# Antibody variants against a bacterial PH domain-containing protein

A phenylalanine on a β-strand lay at the heart of this site, flanked by acidic residues and a neighbouring helix. The target was a PH domain-containing protein from the Bacteroidota/Chlorobiota group, possibly a single domain of it, and the binder was an antibody Fv. Binding was never measured, and all structures and outcomes here were computed.

Target sequence: MADESEQEYQAWQEDIQYLVDVLKESFESTDASYYQDDLNNILYVELEGLDDYSDEEITEIAKPILEELDLDFEDIFLLPKNV

Starting Fv: VH: EVQLVESGGGLVQPGGSLRLSCAASGFTLEVVWMNWVRQAPGKGLEWVGEIRNSIRSTTTHYAESVKGRFTISRDDSKNSLYLQMNSLKTEDTAVYYCARLYDYKPFIFRGPNSKDPWGQGTTVTVSS VL: DIVMTQTPLSLSVTPGQPASISCKSSQSLVDSDGDTLLNWVLQKPGQSPQRLIYELSKRFSGVPDRFSGSGSGTDFTLKISRVEAEDVGVYYCMQNLELITFGQGTKLEIK

This is the structural model for those sequences.
Amino acid sequence: MADESEQEYQAWQEDIQYLVDVLKESFESTDASYYQDDLNNILYVELEGLDDYSDEEITEIAKPILEELDLDFEDIFLLPKNV
Amino acid sequence: EVQLVESGGGLVQPGGSLRLSCAASGFTLEVVWMNWVRQAPGKGLEWVGEIRNSIRSTTTHYAESVKGRFTISRDDSKNSLYLQMNSLKTEDTAVYYCARLYDYKPFIFRGPNSKDPWGQGTTVTVSS
Amino acid sequence: DIVMTQTPLSLSVTPGQPASISCKSSQSLVDSDGDTLLNWVLQKPGQSPQRLIYELSKRFSGVPDRFSGSGSGTDFTLKISRVEAEDVGVYYCMQNLELITFGQGTKLEIK
């Protein structure tokens, strides 16, 4: 049986995956991934097609999504996927 | 840890040139909008300029007092920001800081526990 | 350019008493999303600046809740409910809606 730390880690990973899935759908992206910098508490979300949006559009789509979710990161970066 | 470290300050004569550096660590500088801010001795904070990075483009903006004399650039392979200062004047004497002063810009979004990284500053003295 | 005007330029406060600093912008700081892009920056003696408050009223991590920001689109206030010795320094308002502009600063001293 996983201990409490393992269960919390898995729930936290599911919350991140939910955020990434919402962002993917909101940007109509075909491919999304993420990685973390645990030392600096930073989440990086990579989204195919992000660079098809203007800077204003990216902020307008992402800001309400990120403000609604209470994820415990210092910063969240949105990056376009190459190609 | 997230850090910004300025360097390259020194003593220079009016009309001279100097290049300041800002090394970022603990986060990628690649798409971040970065600023230079200065503070003359005994005076308040003054914005100098910014570099707006995105994957598609890079744009810069400058305060009127430095436009045409100062140039902001970056080197992503070194995760570093630069301020090239030409035609220096005595009124350019200040401590220079690099800083991340935008909270929701296209590629970075603050979380609830976000901190405000500033460097220690680097001192530029322009005098005869 | 957006001009930021701060008052007073200097404050001397007895420990435990409240303090209030005003800032006025030459134009509205409300963005297209309805957020007010007004910030408060503190520079303690011998230290680099640090932002205390962003988006009018949001505190950065580690900033005590005795600091509060409020205001309208052009008139803003930083309040410190009970001033402590560690609050000494210079306070700047800053706008980040259209480029960056600072107020002149307000020096807070303990009396």
């Amino acid at each position: 049986m996983a201990d409490e730390s393992e269960q919390e880690y898995q729930a936290w990973q599911e919350d991140i995956q939910y955020l990434v899935d919402v962002l993917k759908e909101s940007f109509e992206s075909t491919d999304a991934s993420y990685y973390q910098d645990d030392l600096n508490n930073i989440l990086y979300v990579e989204l195919e097609g992000l660079d098809d949006y203007s800077d204003e559009e990216i902020t307008e789509i992402a800001k309400p999504i990120l403000e609604e979710l209470d994820l415990d990161f210092e910063d969240i970066f949105l990056l376009p996927k190459n190609v | 840890e997230v850090q910004l470290v300025e360097s390259g300050g020194g003593l220079v004569q009016p009309g001279g040139s100097l290049r300041l550096s800002c090394a970022a660590s603990g986060f990628t500088l690649e798409v971040v909008w970065m600023n230079w801010v200065r503070q003359a001795p005994g005076k308040g904070l003054e914005w100098v300029g910014e570099i707006r990075n995105s994957i598609r483009s890079t744009t810069t903006h400058y305060a009127e007092s430095v436009k045409g004399r100062f140039t902001i650039s970056r080197d992503d392979s070194k995760n570093s920001l630069y301020l090239q200062m030409n035609s220096l004047k005595t009124e350019d004497t200040a401590v220079y800081y690099c800083a991340r002063l935008y909270d929701y810009k296209p590629f970075i979004f603050r979380g609830p526990n976000s901190k405000d990284p500033w460097g220690q500053g680097t001192t530029v003295t322009v005098s005869s | 350019d957006i001009v930021m005007t701060q008052t007073p330029l200097s404050l001397s406060v007895t420990p435990g008493q409240p303090a209030s600093i005003s800032c006025k912008s030459s134009q509205s700081l409300v963005d297209s999303d309805g957020d007010t892009l007004l910030n408060w920056v503190l520079q303690k003696p011998g230290q680099s600046p640090q932002r205390l408050i962003y988006e009018l009223s949001k505190r950065f991590s580690g900033v005590p809740d005795r600091f509060s920001g409020s205001g309208s689109g052009t008139d803003f206030t930083l309040k410190i409910s009970r001033v402590e010795a560690e609050d000494v320094g210079v306070y700047y308002c800053m706008q980040n809606l259209e480029l960056i502009t600072f107020g002149q600063g307000t020096k807070l001293e303990i009396k």

Residues were numbered sequentially along each chain, without an antibody numbering scheme. At the start, CDR-H3 made backbone hydrogen bonds to target E74, I76 and L78. CDR-H1 covered the central phenylalanine, target F77, while the light chain faced the helix carrying target E60, K63 and E67.

## The heavy-chain loops around target F77

The double mutant heavy-chain K105R/I108L was about as likely to bind as the start, by the model. In CDR-H3, arginine only grazed target T59, as lysine had, and leucine lay against target D75 and F77 much like isoleucine. Both substitutions preserved the local chemistry, and neither was kept.

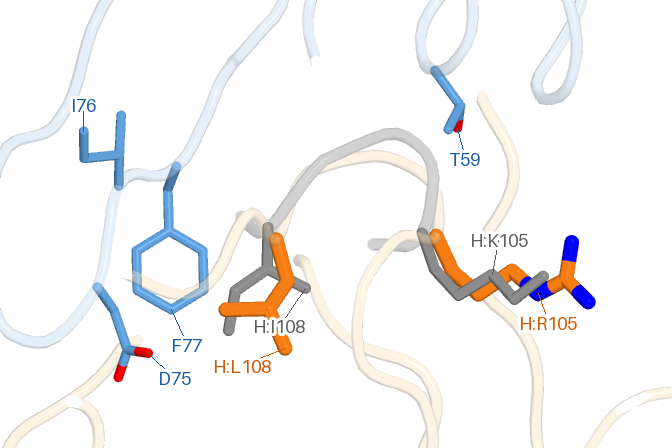
Heavy-chain K105R/I108L near target T59, D75 and F77, with old side chains gray, new ones orange and target residues blue. Only one of the repeated predictions is pictured each time, with dashes for its possible hydrogen bonds; the text follows the consensus of the predictions, so the two can differ.

Heavy-chain T28P left the predicted chance of binding about the same. This CDR-H1 threonine had rested on target Y44 and F77, whereas proline only brushed Y44. The starting design remained the current lead.

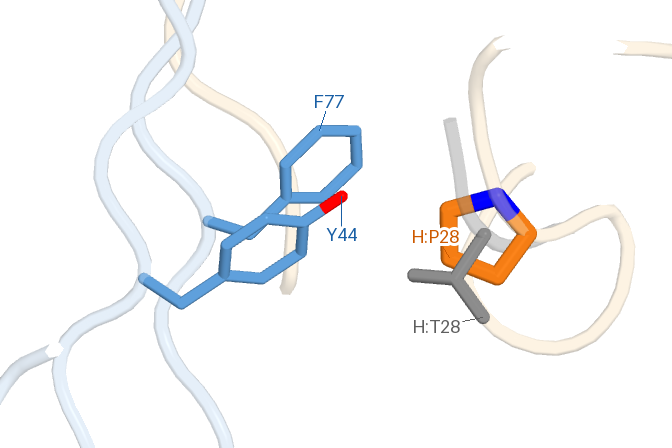
Heavy-chain T28P beside target Y44 and F77.

## The target helix and its inner face

Light-chain D33L made binding more likely, according to the model, and this mutant became the current lead. The CDR-L1 aspartate had held a negative charge close to target E60. Leucine instead settled against target E60 and K63, and neighbouring light-chain S32 gained a hydrogen bond to E60. The benefit probably came from replacing repulsion with nonpolar contact along those long side chains.

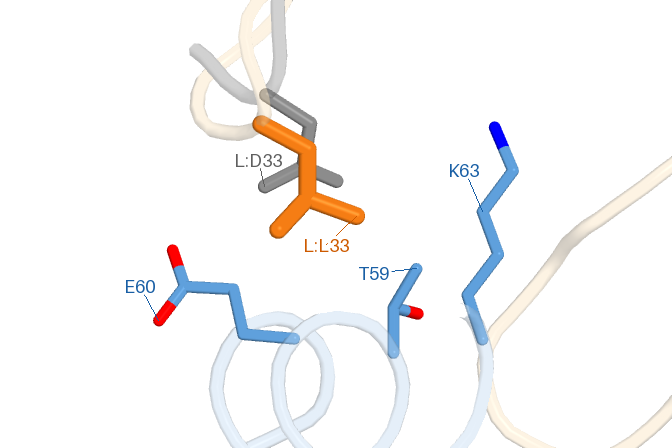
Light-chain D33L with target T59, E60 and K63.

With heavy-chain F109V, the modelled likelihood of binding hardly moved, and the substitution was dropped. The CDR-H3 phenylalanine had spanned target T59, A62, K63, L66 and L78, between helix and strand. Valine retained only the L66 contact and the backbone hydrogen bond to target I76. The contacts did not explain why so large a loss was tolerated.

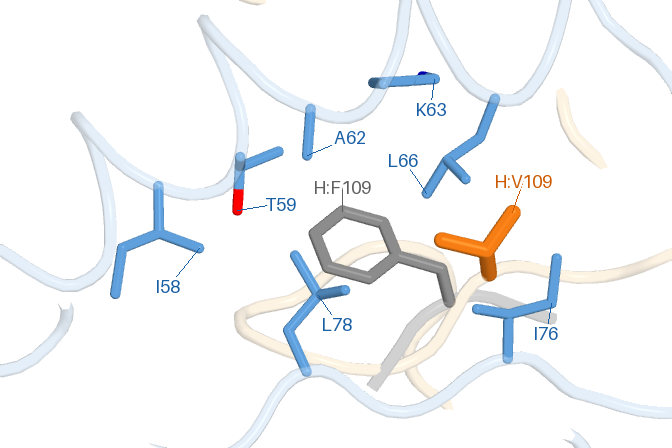
Heavy-chain F109V among target T59, A62, K63, L66, I76 and L78.

## The target strand and the acidic loop before it

The model rated heavy-chain T28P/V31L far more likely to bind, and both substitutions entered the current lead. In the preceding lead, heavy-chain T28 had hydrogen-bonded to target Y44; proline exchanged that bond for contact with target F77. Leucine met target F77 and L79, as valine had, and new contacts appeared elsewhere with target D70, E74 and P80. A rigid ring and a longer aliphatic side chain may have fitted this hydrophobic patch more closely. T28P alone had been neutral in the starting design, but V31L was never tested alone, so the gain belonged to the pair.

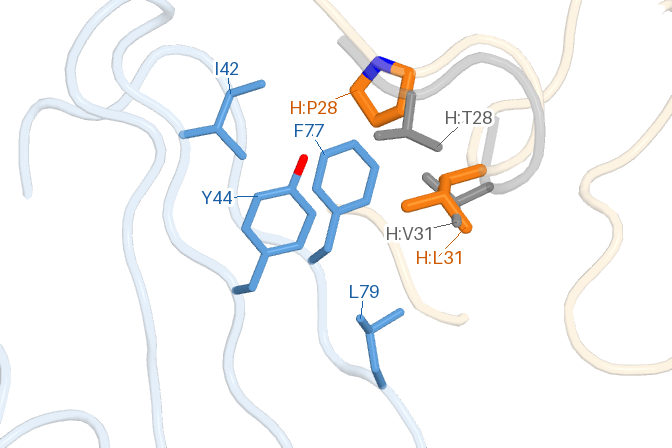
Heavy-chain T28P/V31L with target I42, Y44, F77 and L79.

Heavy-chain N113K was predicted to be neither more nor less likely to bind. Asparagine had hydrogen-bonded to target D72, and lysine lay alongside it in a salt bridge. Such charge pairs often give little net benefit when water competes for them. Asparagine stayed.

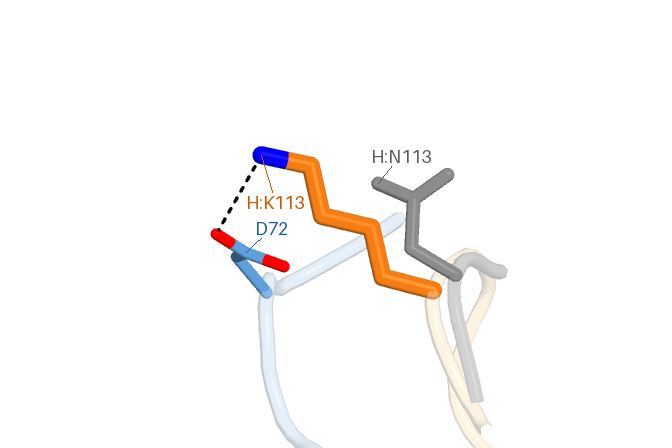
Heavy-chain N113K next to target D72.

Binding became far less likely in the model with heavy-chain L31I, so leucine was retained. Isoleucine still touched target F77 but no longer reached L79, and heavy-chain F107 lost contact with target L50 and P80. Branching nearer the backbone may have disturbed the fit in this particular design.

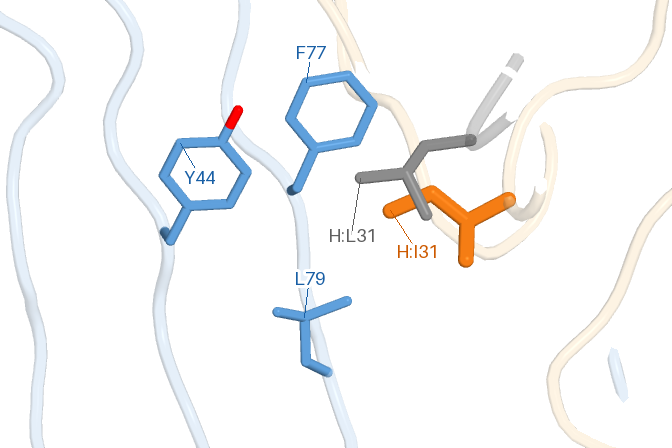
Heavy-chain L31I near target Y44, F77 and L79.

The heavy-chain I108Y mutant was more likely to bind, by the model, and took over as the current lead. In the preceding lead, isoleucine had contacted only target F77. Tyrosine kept that contact, extended over target D75 and hydrogen-bonded to it. A ring bearing a hydroxyl plausibly suited a spot where aromatic and acidic residues sat side by side.

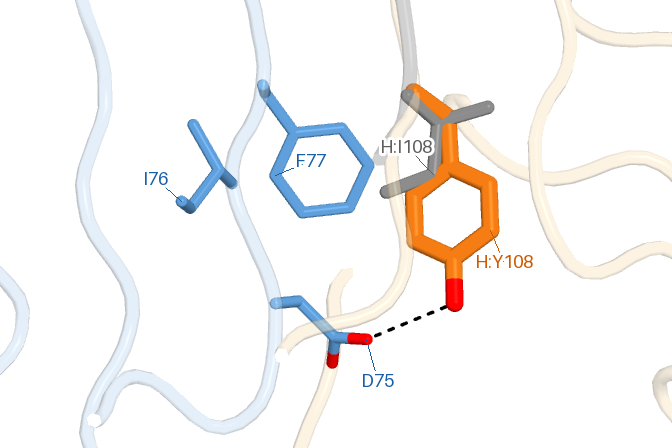
Heavy-chain I108Y with target D75, I76 and F77.

Heavy-chain P112T brought no real change in the computed prospect of binding and was not adopted. Proline had leaned on target D70 and L71. Threonine formed a hydrogen bond to D70 instead, while heavy-chain N113 lost its bond to target D72, so gains and losses may have cancelled.

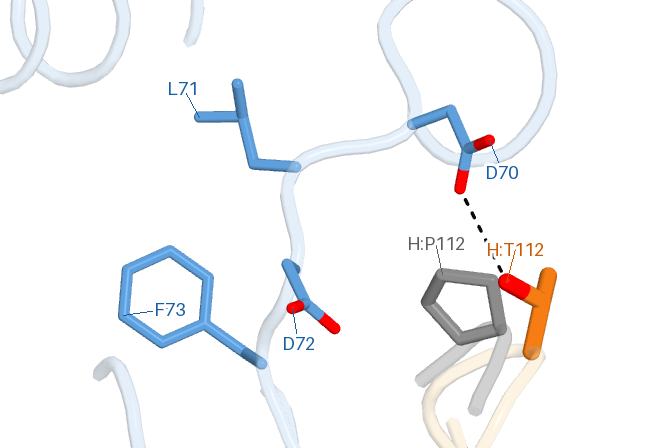
Heavy-chain P112T beside target D70, L71, D72 and F73.

## Target D55 and the groove between helix and strand

Heavy-chain R56M lowered the predicted likelihood of binding, leaving the current lead in place. The CDR-H2 arginine had formed a salt bridge with target D55 and hydrogen bonds to the backbone of target D51 and Y53. Methionine, lacking both charge and side-chain hydrogen-bond donors, found no stable contact. Heavy-chain F107 also came away from target L50 and I58, suggesting that arginine helped seat this end of the interface.

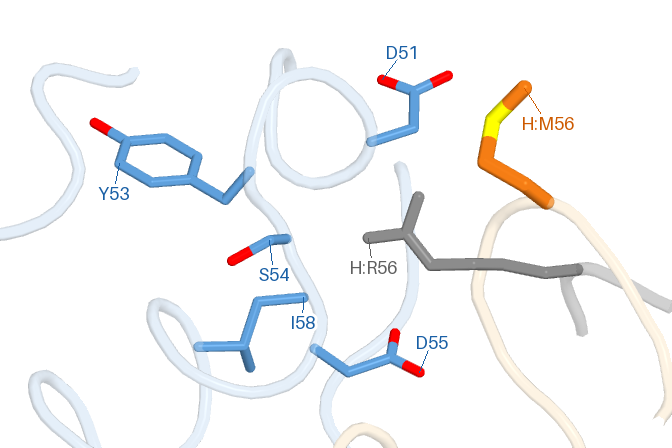
Heavy-chain R56M with target D51, Y53, D55 and I58.

By the model, heavy-chain F109I was less likely to bind, and phenylalanine stayed. Isoleucine touched target L66 and I76 and preserved the backbone bond, but gave up target T59, A62, K63 and L78. Poorer filling of the groove could not be the whole explanation, since the smaller valine had been tolerated in an earlier lead. The ring's value may have depended on the surrounding sequence.

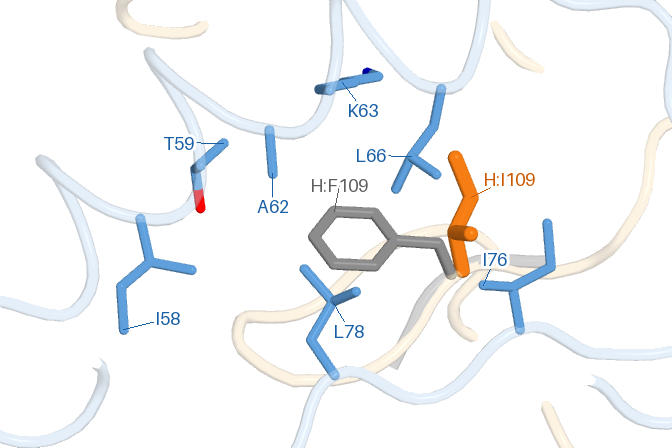
Heavy-chain F109I among target T59, A62, K63, L66, I76 and L78.

The pair heavy-chain Y104F/F107Y came out about level with the current lead in modelled likelihood of binding. Position 104 lost its hydrogen bond to target K63 but stayed against that residue, and its backbone bonded to target T59. Position 107 shifted from target L50 and I58 toward L78 and L79, keeping its P80 contact and its backbone bond to L78. One set of contacts apparently replaced another, and neither substitution was kept.

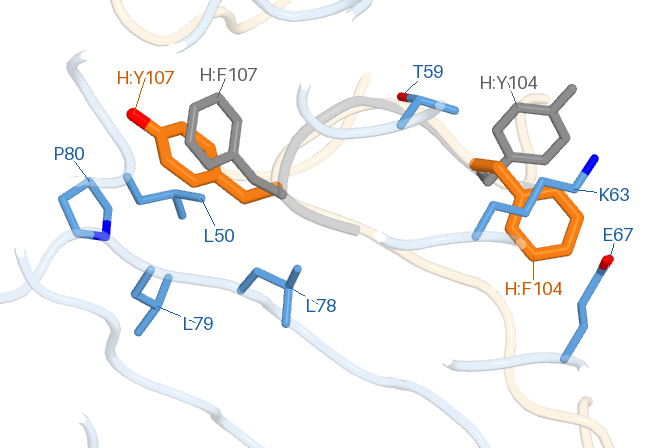
Heavy-chain Y104F/F107Y with target L50, T59, K63, L78, L79 and P80.

## CDR-H3 at target E74 and K63

Heavy-chain S114G made binding no more or less likely in the prediction. Serine had rested against target E74, while glycine only skimmed F73 and E74. The serine side chain seemed to contribute little, though it remained in the current lead.

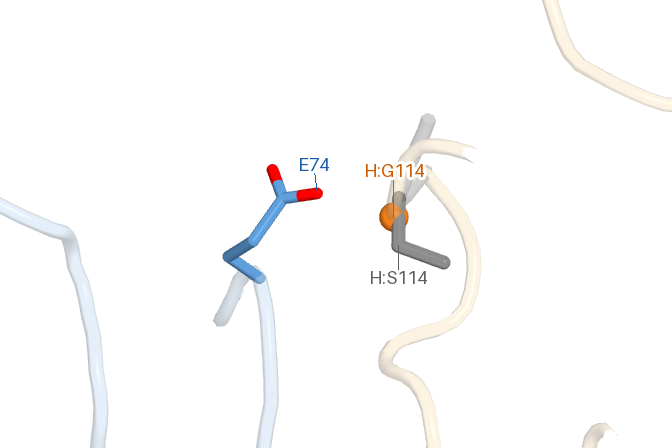
Heavy-chain S114G beside target E74.

On its own, heavy-chain Y104F left the modelled chance of binding essentially unchanged and was set aside. The ring still lay on target K63, without the hydrogen bond to it or the contact with target T59. As in the double mutant, the hydroxyl appeared dispensable.

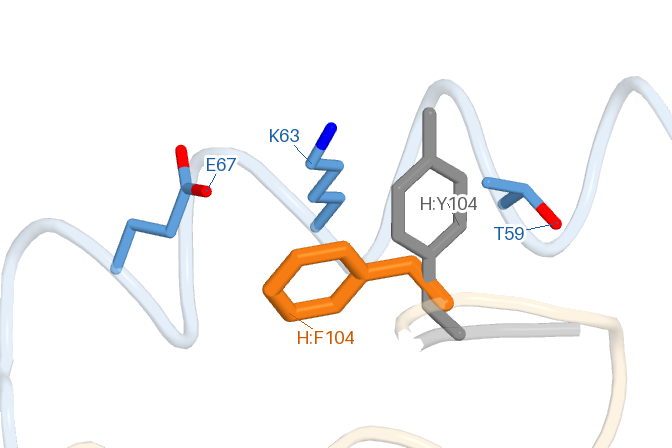
Heavy-chain Y104F near target T59, K63 and E67.

The model found heavy-chain K115A about as likely to bind as the current lead, which kept its lysine. Lysine had formed a salt bridge with target E74 at the start, but by this stage it bonded to E74 through its backbone. Alanine made the same bond, which probably explained the tolerance.

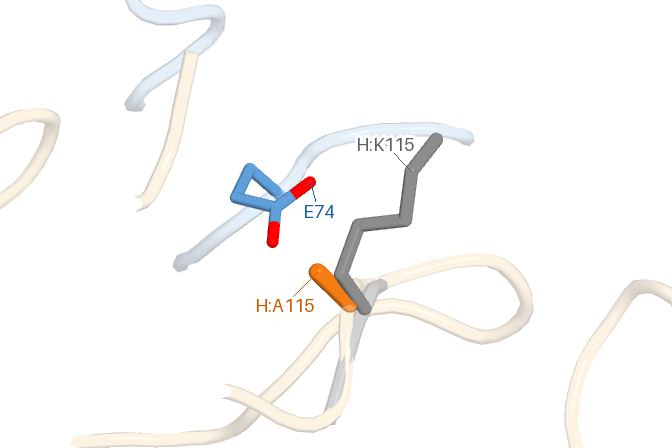
Heavy-chain K115A next to target E74.

## The strand face from target D75 to L79

Heavy-chain L31I, now in the lead containing heavy-chain Y108, had little effect on the predicted likelihood of binding. Isoleucine again held target F77 and lost L79, so that loss alone could not explain the earlier large drop. This time heavy-chain F107 kept its contacts with target L50 and P80, perhaps because CDR-H3 was more securely seated. Leucine was retained.

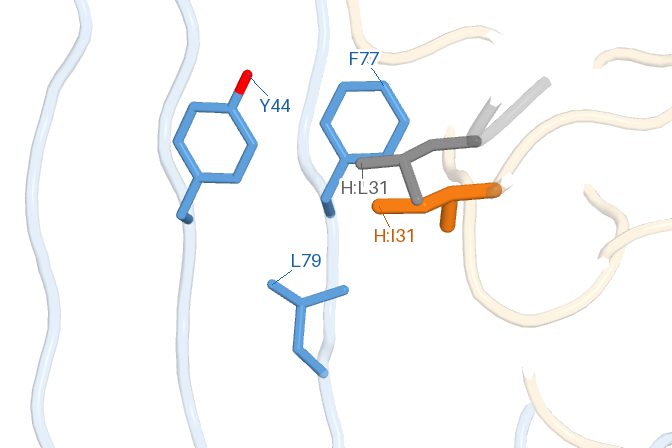
Heavy-chain L31I with target Y44, F77 and L79.

After heavy-chain Y108A, binding was about equally likely by the model, and tyrosine stayed. Alanine still met target F77 but lost both the contact and the hydrogen bond with target D75. This cast doubt on that bond as the source of tyrosine's earlier advantage over isoleucine, and the contacts offered no single explanation for all the residues tried here.

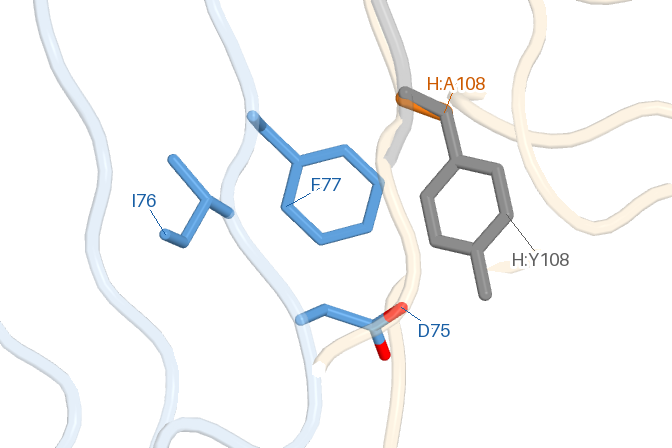
Heavy-chain Y108A with target D75, I76 and F77.

## The whole interface

The best design overall carried light-chain D33L and heavy-chain T28P/V31L/I108Y. The model rated it far more likely to bind than the start and predicted its interface with confidence.

Final Fv: VH: EVQLVESGGGLVQPGGSLRLSCAASGFPLELVWMNWVRQAPGKGLEWVGEIRNSIRSTTTHYAESVKGRFTISRDDSKNSLYLQMNSLKTEDTAVYYCARLYDYKPFYFRGPNSKDPWGQGTTVTVSS VL: DIVMTQTPLSLSVTPGQPASISCKSSQSLVDSLGDTLLNWVLQKPGQSPQRLIYELSKRFSGVPDRFSGSGSGTDFTLKISRVEAEDVGVYYCMQNLELITFGQGTKLEIK

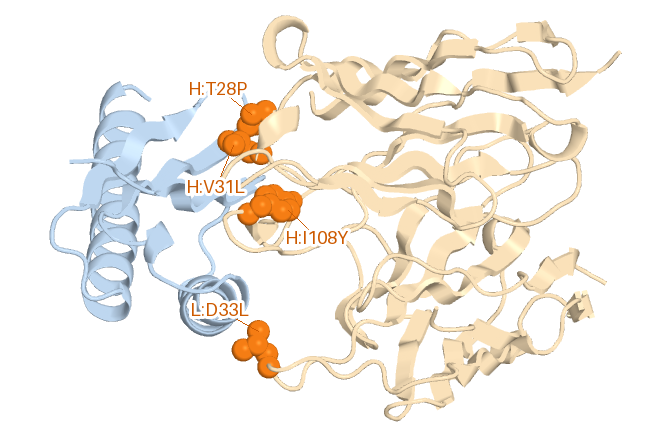
The final complex, with the target pale blue, the binder pale orange and side chains that differ from the start as orange spheres.

The predictions favored a CDR-H3 bonded by its backbone to target E74, I76 and L78, with hydrophobic side chains around it. On the heavy chain, this meant P28 together with L31 over target Y44, F77 and L79, aromatic rings at 104 and 107, and phenylalanine as the safest choice at 109. Tyrosine was preferred to isoleucine at 108, although alanine did about as well as tyrosine.

Against the target's acidic surface, the predictions favored heavy-chain R56 near target D55 and an uncharged leucine at light-chain 33 near target E60. Heavy-chain positions 112 to 115 each tolerated the substitution tried. The predictions argued against an acidic side chain facing target E60, against removing the arginine's polar contacts and, less consistently, against β-branched replacements for heavy-chain L31 and F109.